# Fitting a minibinder to a polar site on a DUF1488 protein

Charged side chains, hydroxyls and exposed backbone are already well served by water, so a binder must repay them for the water it displaces. This site on a DUF1488 family protein from Burkholderia poses that problem, with a few hydrophobic groups scattered among many polar ones.

Target sequence: MTKTSWEPAMSQGIEFVRKWDTTGDAVRFRVRVDGQDHDGRISHTALIFVSGQNPQTIDYGKAFSENLQKILEIVDWVIRRGAINPDGFWISERDVRRRP

Starting minibinder: MASAAARISRALIAAMAAAFAAQIRAALADGPFDDETFAYLARFRKFFKSFVRDIYYDARRDGDLDLDEDELELYEDLFDDMFDDFLENYRRRQ

This is the structural model for those sequences.
Amino acid sequence: MTKTSWEPAMSQGIEFVRKWDTTGDAVRFRVRVDGQDHDGRISHTALIFVSGQNPQTIDYGKAFSENLQKILEIVDWVIRRGAINPDGFWISERDVRRRP
Amino acid sequence: MASAAARISRALIAAMAAAFAAQIRAALADGPFDDETFAYLARFRKFFKSFVRDIYYDARRDGDLDLDEDELELYEDLFDDMFDDFLENYRRRQ
Repeated sequence: MTKTSWEPAMSQGIEFVRKWDTTGDAVRFRVRVDGQDHDGRISHTALIFVSGQNPQTIDYGKAFSENLQKILEIVDWVIRRGAINPDGFWISERDVRRRP
Repeated sequence: MASAAARISRALIAAMAAAFAAQIRAALADGPFDDETFAYLARFRKFFKSFVRDIYYDARRDGDLDLDEDELELYEDLFDDMFDDFLENYRRRQ
């Protein structure tokens, strides 16, 4: 539990800052890692997978909020691997599947 | 020339575009065009863009730098053309 579970909205060095509108192809959000803000996105396909919701009826904003702790764990993993684009991180369905 | 990994990524994107086109054709063949069915089919464009961007960023992360944003635009334009054809058929059936 404690090694694989993170505190709500906060992990060891990563915390959720804010979320933007869910329009487009992704949910845009900001996290803080070691006092530094990182902007990025989680794709709609990733949100469908992480939530298990029906692609026809999914509310992407709700899916994001309900799965926030899991999403932050994935973002932390992606950031620690150095996989950040110049315009921010991107969390794909593959990232959700491959996260141990 | 594109790398082998870029060719595989393009083939996967093309296969998924074809699968979504088949879903659109199946929905049109069923006949009903209620607002819910239209909203469902209109979500294909956003879903396809999300899927294509997943492939793009996954490929960049793997070091497959031959895929670029111009190629993403080509695939998005292809799907927009398919969706425009769907809209024209939807309007004619009203």

The 94-residue binder lays its second helix across the site. All structures and binding changes here come from a computational model assessing predicted interfaces, and none is measured. Each mutant is made from, and compared with, the template, meaning the best design so far.

## E76R

Q: What does reversing a charge on the binder's third helix do?

A: E76R is predicted to bind better and becomes the template. Glu76 has no steady partner, whereas Arg76 forms a salt bridge with target Asp25, the likely source of the gain. Elsewhere, binder Arg61 gains contact with target Val78, while binder Arg53 nears the like-charged target Arg41.

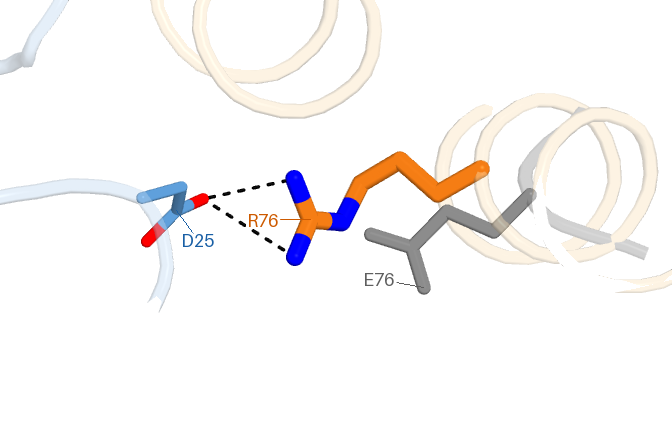
E76R with target Asp25, showing the old side chain in gray, the new in orange and the target in blue. Throughout, dashed lines are the polar contacts of just the one model drawn; the discussion ignores those that don't recur across predictions.

## Y57F+R60D+R61Y+D62E

Q: How does the second helix fare with two fewer arginines and one end remodelled?

A: Y57F+R60D+R61Y+D62E underperforms badly in silico, yielding no reliable pose. In the template, Tyr57 hydrogen-bonds to target Arg41 and Asp87, and binder Arg61 pairs with target Asp95. Removing that hydroxyl and that charge may be costly, though the four changes cannot be separated.

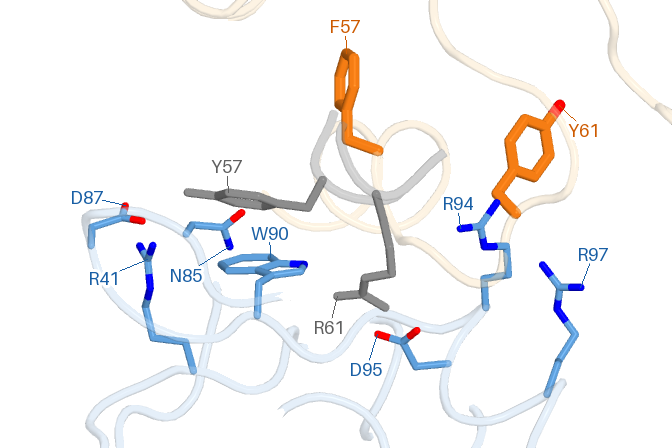
R61Y and Y57F laid onto the template's pose, with target Arg41, Asp87, Trp90 and Asp95.

## S50Y+D62E

Q: What follows from enlarging a serine and lengthening an acid?

A: S50Y+D62E is predicted to bind far worse, and its placement is uncertain. Binder Ser50 hydrogen-bonds to the backbone of target Asp25, His44 and Thr45, a niche probably too tight for tyrosine. The longer Glu62 could also disturb pairing with target Arg94.

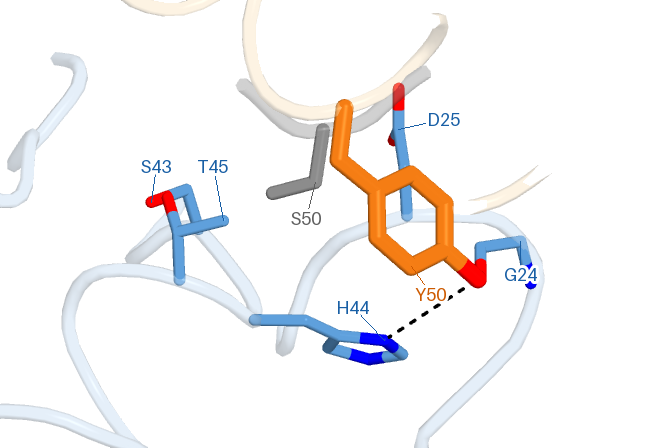
S50Y with target Asp25, His44 and Thr45.

## R43Y+D62H

Q: Can polar rings replace two charged side chains?

A: R43Y+D62H is predicted to destabilize the complex severely, leaving no trustworthy arrangement. Binder Arg43 normally donates hydrogen bonds to the backbone of target Pro55, Gln56 and Ile58, which tyrosine is unlikely to match. Mostly neutral histidine is also a doubtful partner for target Arg94.

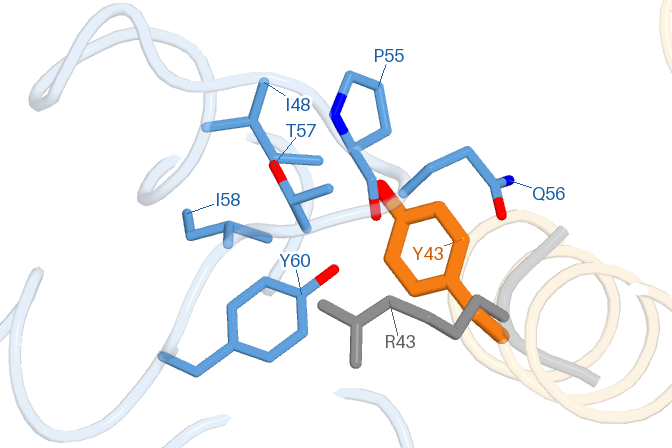
R43Y laid onto the template's pose, with target Pro55, Gln56 and Ile58.

## Y40S+K49R+D54L+D58E

Q: What happens when a central aspartate turns hydrophobic, alongside three other changes?

A: Predicted binding is far worse for Y40S+K49R+D54L+D58E, with no dependable pose. The template's Asp54 hydrogen-bonds to target Ser43, Thr45 and Trp90. Leucine would leave those groups unpartnered, a plausible cost that this mutant does not isolate.

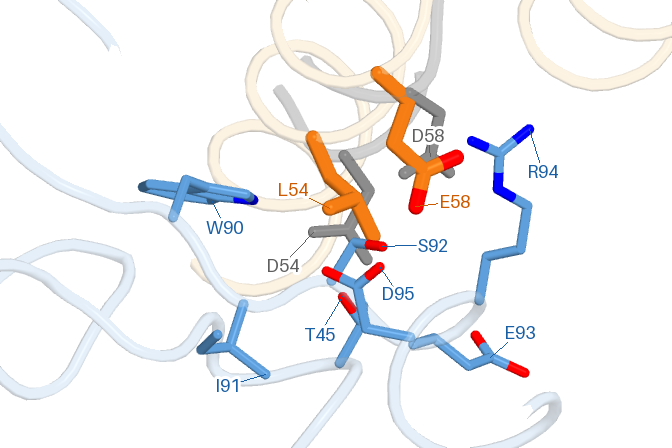
D54L and D58E laid onto the template's pose, with target Thr45, Trp90, Ser92 and Arg94.

## A42D+K46L+F47V+D80E

Q: How does trimming a phenylalanine play out amid changes at the margins?

A: A42D+K46L+F47V+D80E outperforms the template in silico, and all four changes carry forward. Val47 keeps phenylalanine's contact with target Ile48 but gives up target Thr45. Leu46, like the lysine before it, only grazes target Gly24 and Asp25, and binder positions 42 and 80 have no steady partners. These contacts do not explain the gain.

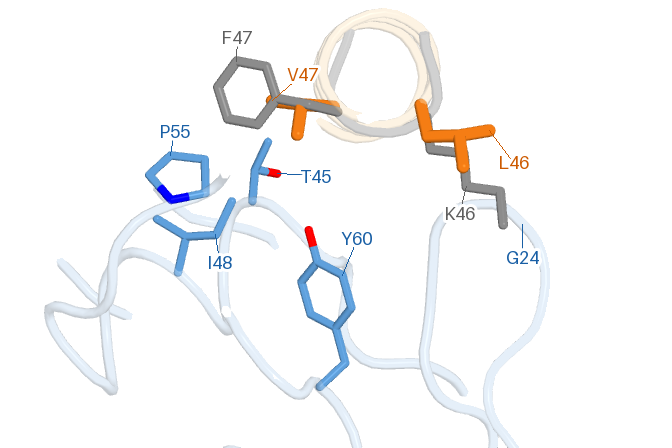
F47V and K46L with target Gly24, Thr45 and Ile48.

## F44S+R53G

Q: What comes of shrinking two large interface residues?

A: F44S+R53G is predicted to stabilize the complex and becomes the template. Ser44 surrenders packing against target Pro55 and Gln56. Gly53 loses a salt bridge to target Asp25 and most contact with target Trp90, but also removes a positive charge near target Arg41.

Binder Arg43, Lys49 and Ser50 now rest against target Thr57, Asp25 and His44, respectively. Less repulsion and closer seating may together outweigh the losses.

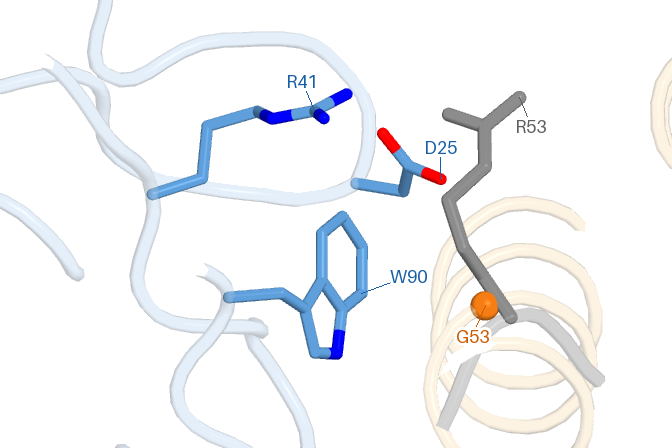
R53G with target Asp25, Arg41 and Trp90.

## S44D+D58E

Q: How does the site respond to one new acid and one longer acid?

A: S44D+D58E is predicted to bind much worse. Asp44 gains a hydrogen bond to target Gln56, and Glu58 keeps the salt bridge to target Arg94. However, the backbone hydrogen bond from binder position 58 to that arginine disappears, as does some packing by binder Lys49 and Arg61. Preserving charge may not preserve fit.

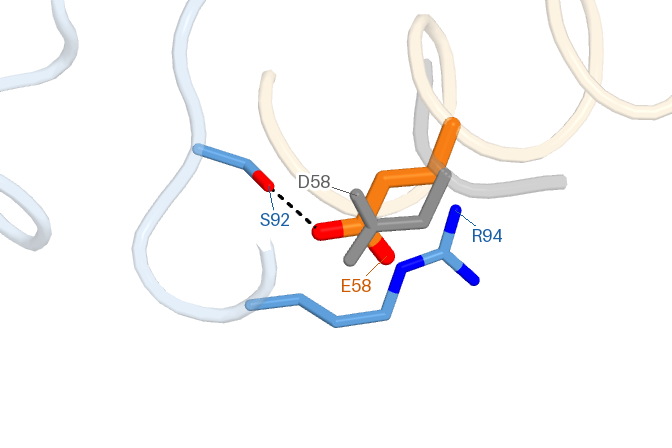
D58E with target Ser92 and Arg94.

## R76W

Q: Can a broad aromatic ring serve in place of the third helix's arginine?

A: R76W underperforms in silico, so Arg76 stays. Tryptophan merely brushes target Asp25, where arginine forms a salt bridge, and binder Arg43 loses contact with target Thr57. The position appears to reward positive charge over bulk.

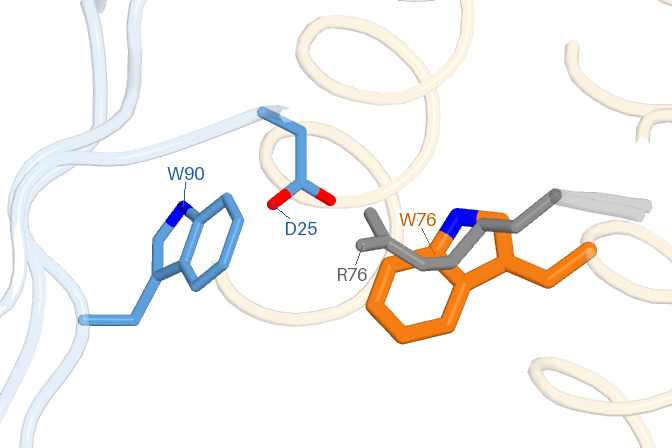
R76W with target Asp25 and Trp90.

## K49H+S50E+F51L+D62N

Q: What if three consecutive residues change and an acid is neutralized?

A: K49H+S50E+F51L+D62N is predicted to destabilize the complex greatly. The pose shifts, and Glu50 sits by the like-charged target Glu93, without serine's hydrogen-bond network. His49 still meets target Asp25, but Leu51 and Asn62 have no steady partners, and binder Arg43 loses bonds to the target backbone. A new salt bridge from binder Asp54 to target Arg94 apparently cannot compensate.

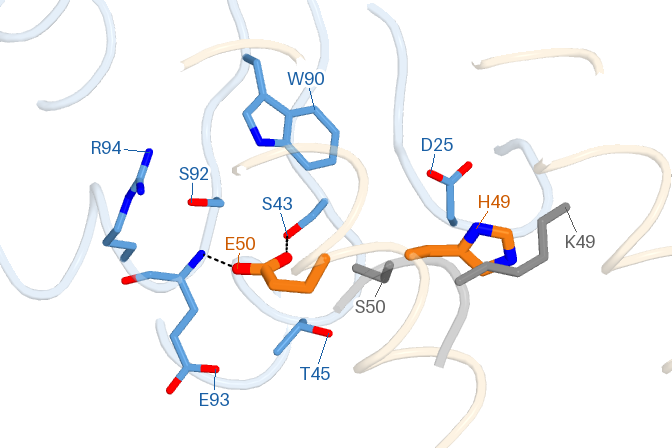
S50E and K49H with target Asp25, Thr45, Ser92 and Glu93.

## R43L+K49L+D58Y+R76M

Q: Can greasier side chains take over from four charged ones?

A: In silico, R43L+K49L+D58Y+R76M underperforms by a wide margin and cannot be placed with confidence. It removes the groups that bond to the backbone around target Gln56 and pair with target Arg94 and Asp25. Hydrophobic surface probably offers these polar partners little in return.

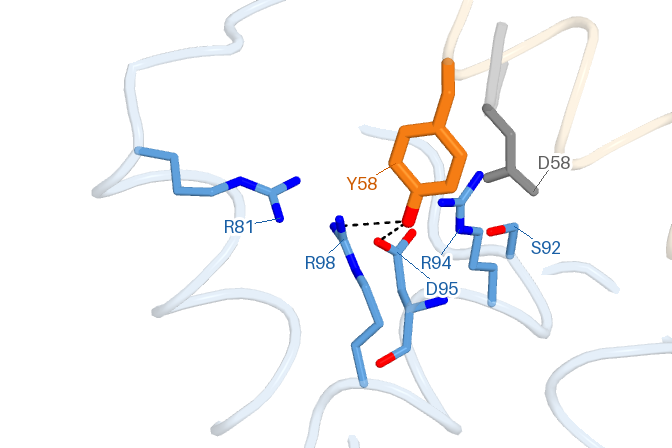
D58Y with target Ser92, Arg94 and Asp95.

## Y40W

Q: Does a larger ring suit binder position 40?

A: Y40W is predicted to bind far worse. Both rings lie against target Gln56. Binder Val47 gains packing against target Ile48, but binder Phe51 and Arg61 lose it against target Thr45 and Val78. The larger ring may nudge the helix, though the contacts hardly explain so large a drop.

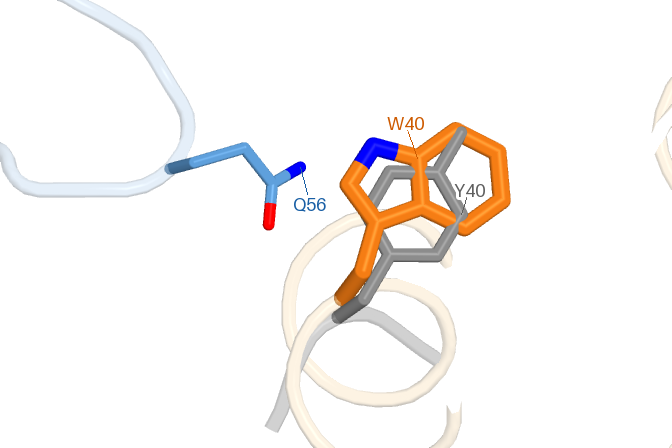
Y40W with target Gln56.

## R43L+F51I+D62L+R76H

Q: What do three branched aliphatic residues and a histidine bring?

A: R43L+F51I+D62L+R76H heavily underperforms the template in silico. Leu43 touches target Pro55 and Gln56 but cannot hydrogen-bond to their backbone through its side chain. The salt bridges from binder positions 62 and 76 vanish, and Ile51 scarcely reaches target Thr45. The polar losses seem the likeliest cause.

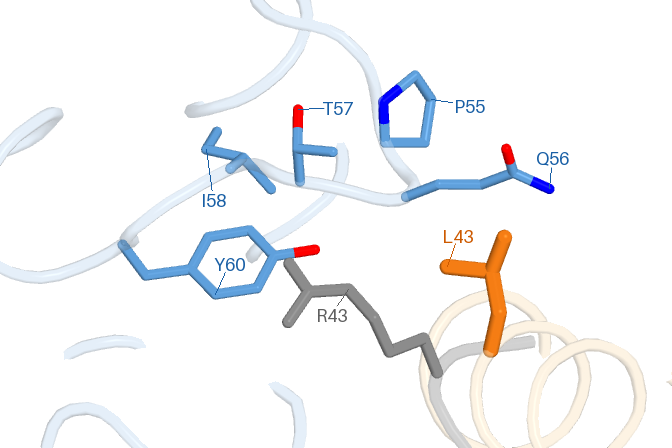
R43L with target Pro55, Gln56 and Ile58.

## L46A+D62L

Q: What results from removing a leucine at one position and adding one at another?

A: A large destabilization is predicted for L46A+D62L. Leu46 lies against target Gly24 in the current template, and alanine retains only a glancing contact. Leu62 forfeits the salt bridge to target Arg94, which also loses its bond to the backbone of binder Asp58. Either change could be responsible.

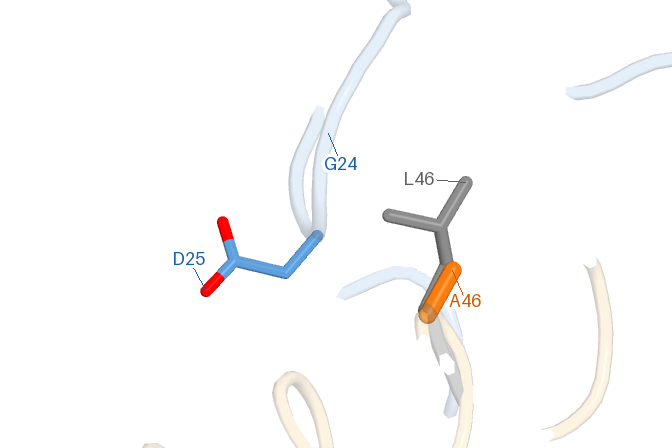
L46A with target Gly24 and Asp25.

## F51T

Q: Does binder position 51 need its ring?

A: F51T is predicted to bind about as well, and the template is kept. Phenylalanine leans on target Thr45, whereas threonine only skims it, suggesting that this packing contributes little.

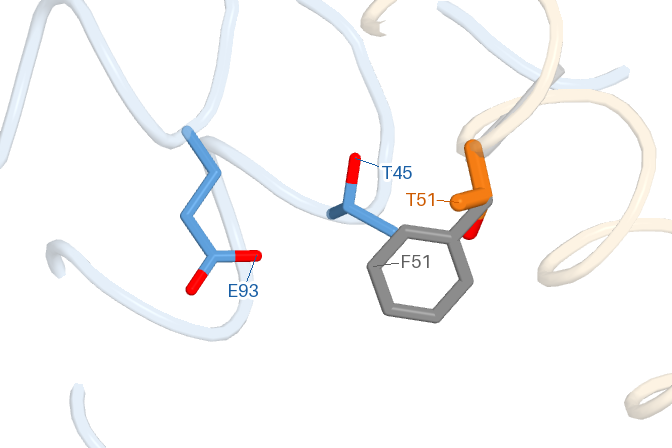
F51T with target Thr45 and Glu93.

## Y40H

Q: Does a smaller ring suit binder position 40?

A: Y40H performs on a par with the template in silico and is not adopted. Histidine preserves the packing against target Gln56 and adds a hydrogen bond to it. That bond may merely replace one to water.

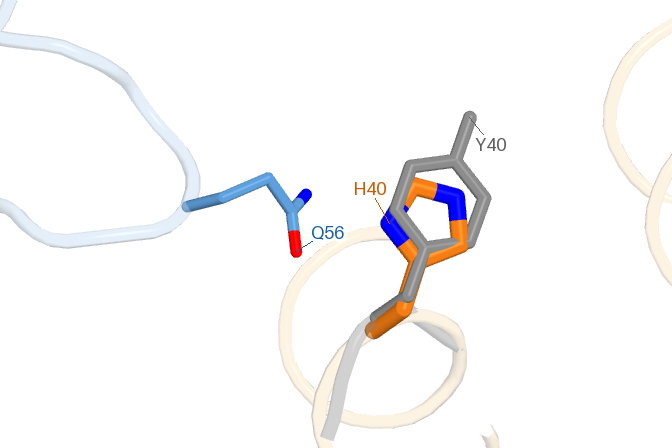
Y40H with target Gln56.

## R61K

Q: Can lysine stand in for binder Arg61?

A: R61K leaves predicted binding essentially unchanged, and Arg61 stays. Lysine keeps the hydrogen bond to the backbone of target Trp90 and the salt bridge to target Asp95, while losing contact with target Val78 and Ala83. The polar interactions appear to matter more here.

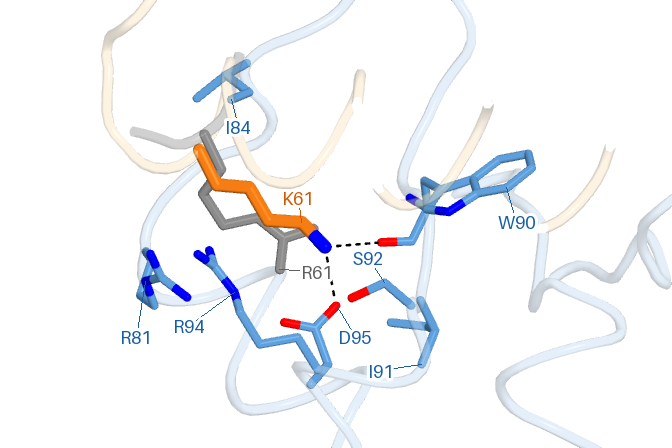
R61K with target Trp90 and Asp95.

## Y40F+S50G

Q: What is the effect of removing two hydroxyls?

A: Y40F+S50G is predicted to bind much worse. Phe40 still lies against target Gln56, but Gly50 loses serine's hydrogen bonds to target Asp25, His44 and Thr45, and packing thins elsewhere along the helix. The missing serine is the likelier cause, although neither change is tested alone.

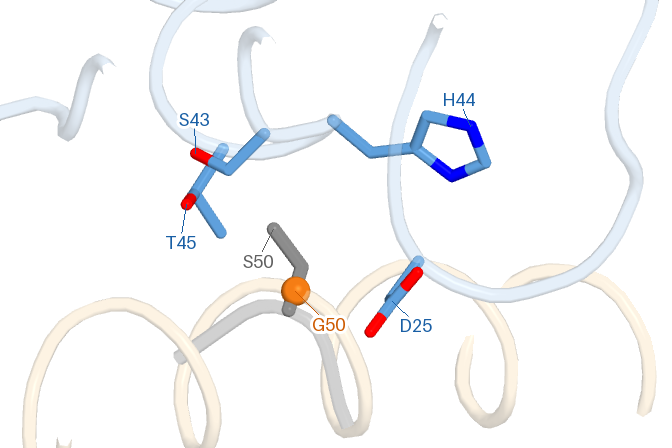
S50G with target Asp25, Ser43, His44 and Thr45.

## What this target wants from a binder

The best design carries A42D+F44S+K46L+F47V+R53G+E76R+D80E and is predicted to bind far better than the starting one.

Final sequence: MASAAARISRALIAAMAAAFAAQIRAALADGPFDDETFAYLDRSRLVFKSFVGDIYYDARRDGDLDLDEDELELYRDLFEDMFDDFLENYRRRQ

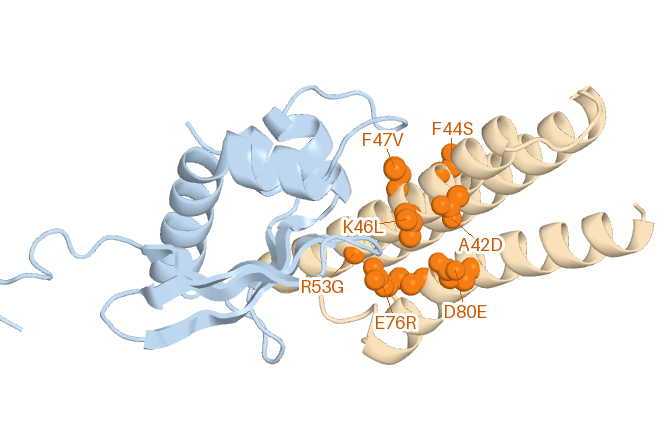
The final complex, with the target pale blue, the binder pale orange and side chains that differ from the start as orange spheres.

The predictions favor a helix with precisely placed polar groups. Binder Arg43 and the small Ser50 bond to the target backbone, while binder Asp54 and Tyr57 satisfy polar side chains. The binder's short acids Asp58 and Asp62 meet target Arg94, arginine or lysine at binder position 61 meets target Asp95, and binder Arg76 reaches from the third helix to target Asp25. Of these positions, only 61 and 76 are tested singly, so the rest are less certain.

The predictions tolerate tyrosine or histidine at binder position 40 and phenylalanine or threonine at 51, and favor combinations with smaller residues at 44, 47 and 53. They disfavor tryptophan at 40 or 76, along with combinations that replace Ser50, lengthen the acids facing target Arg94, or trade the binder's polar anchors for hydrophobic bulk.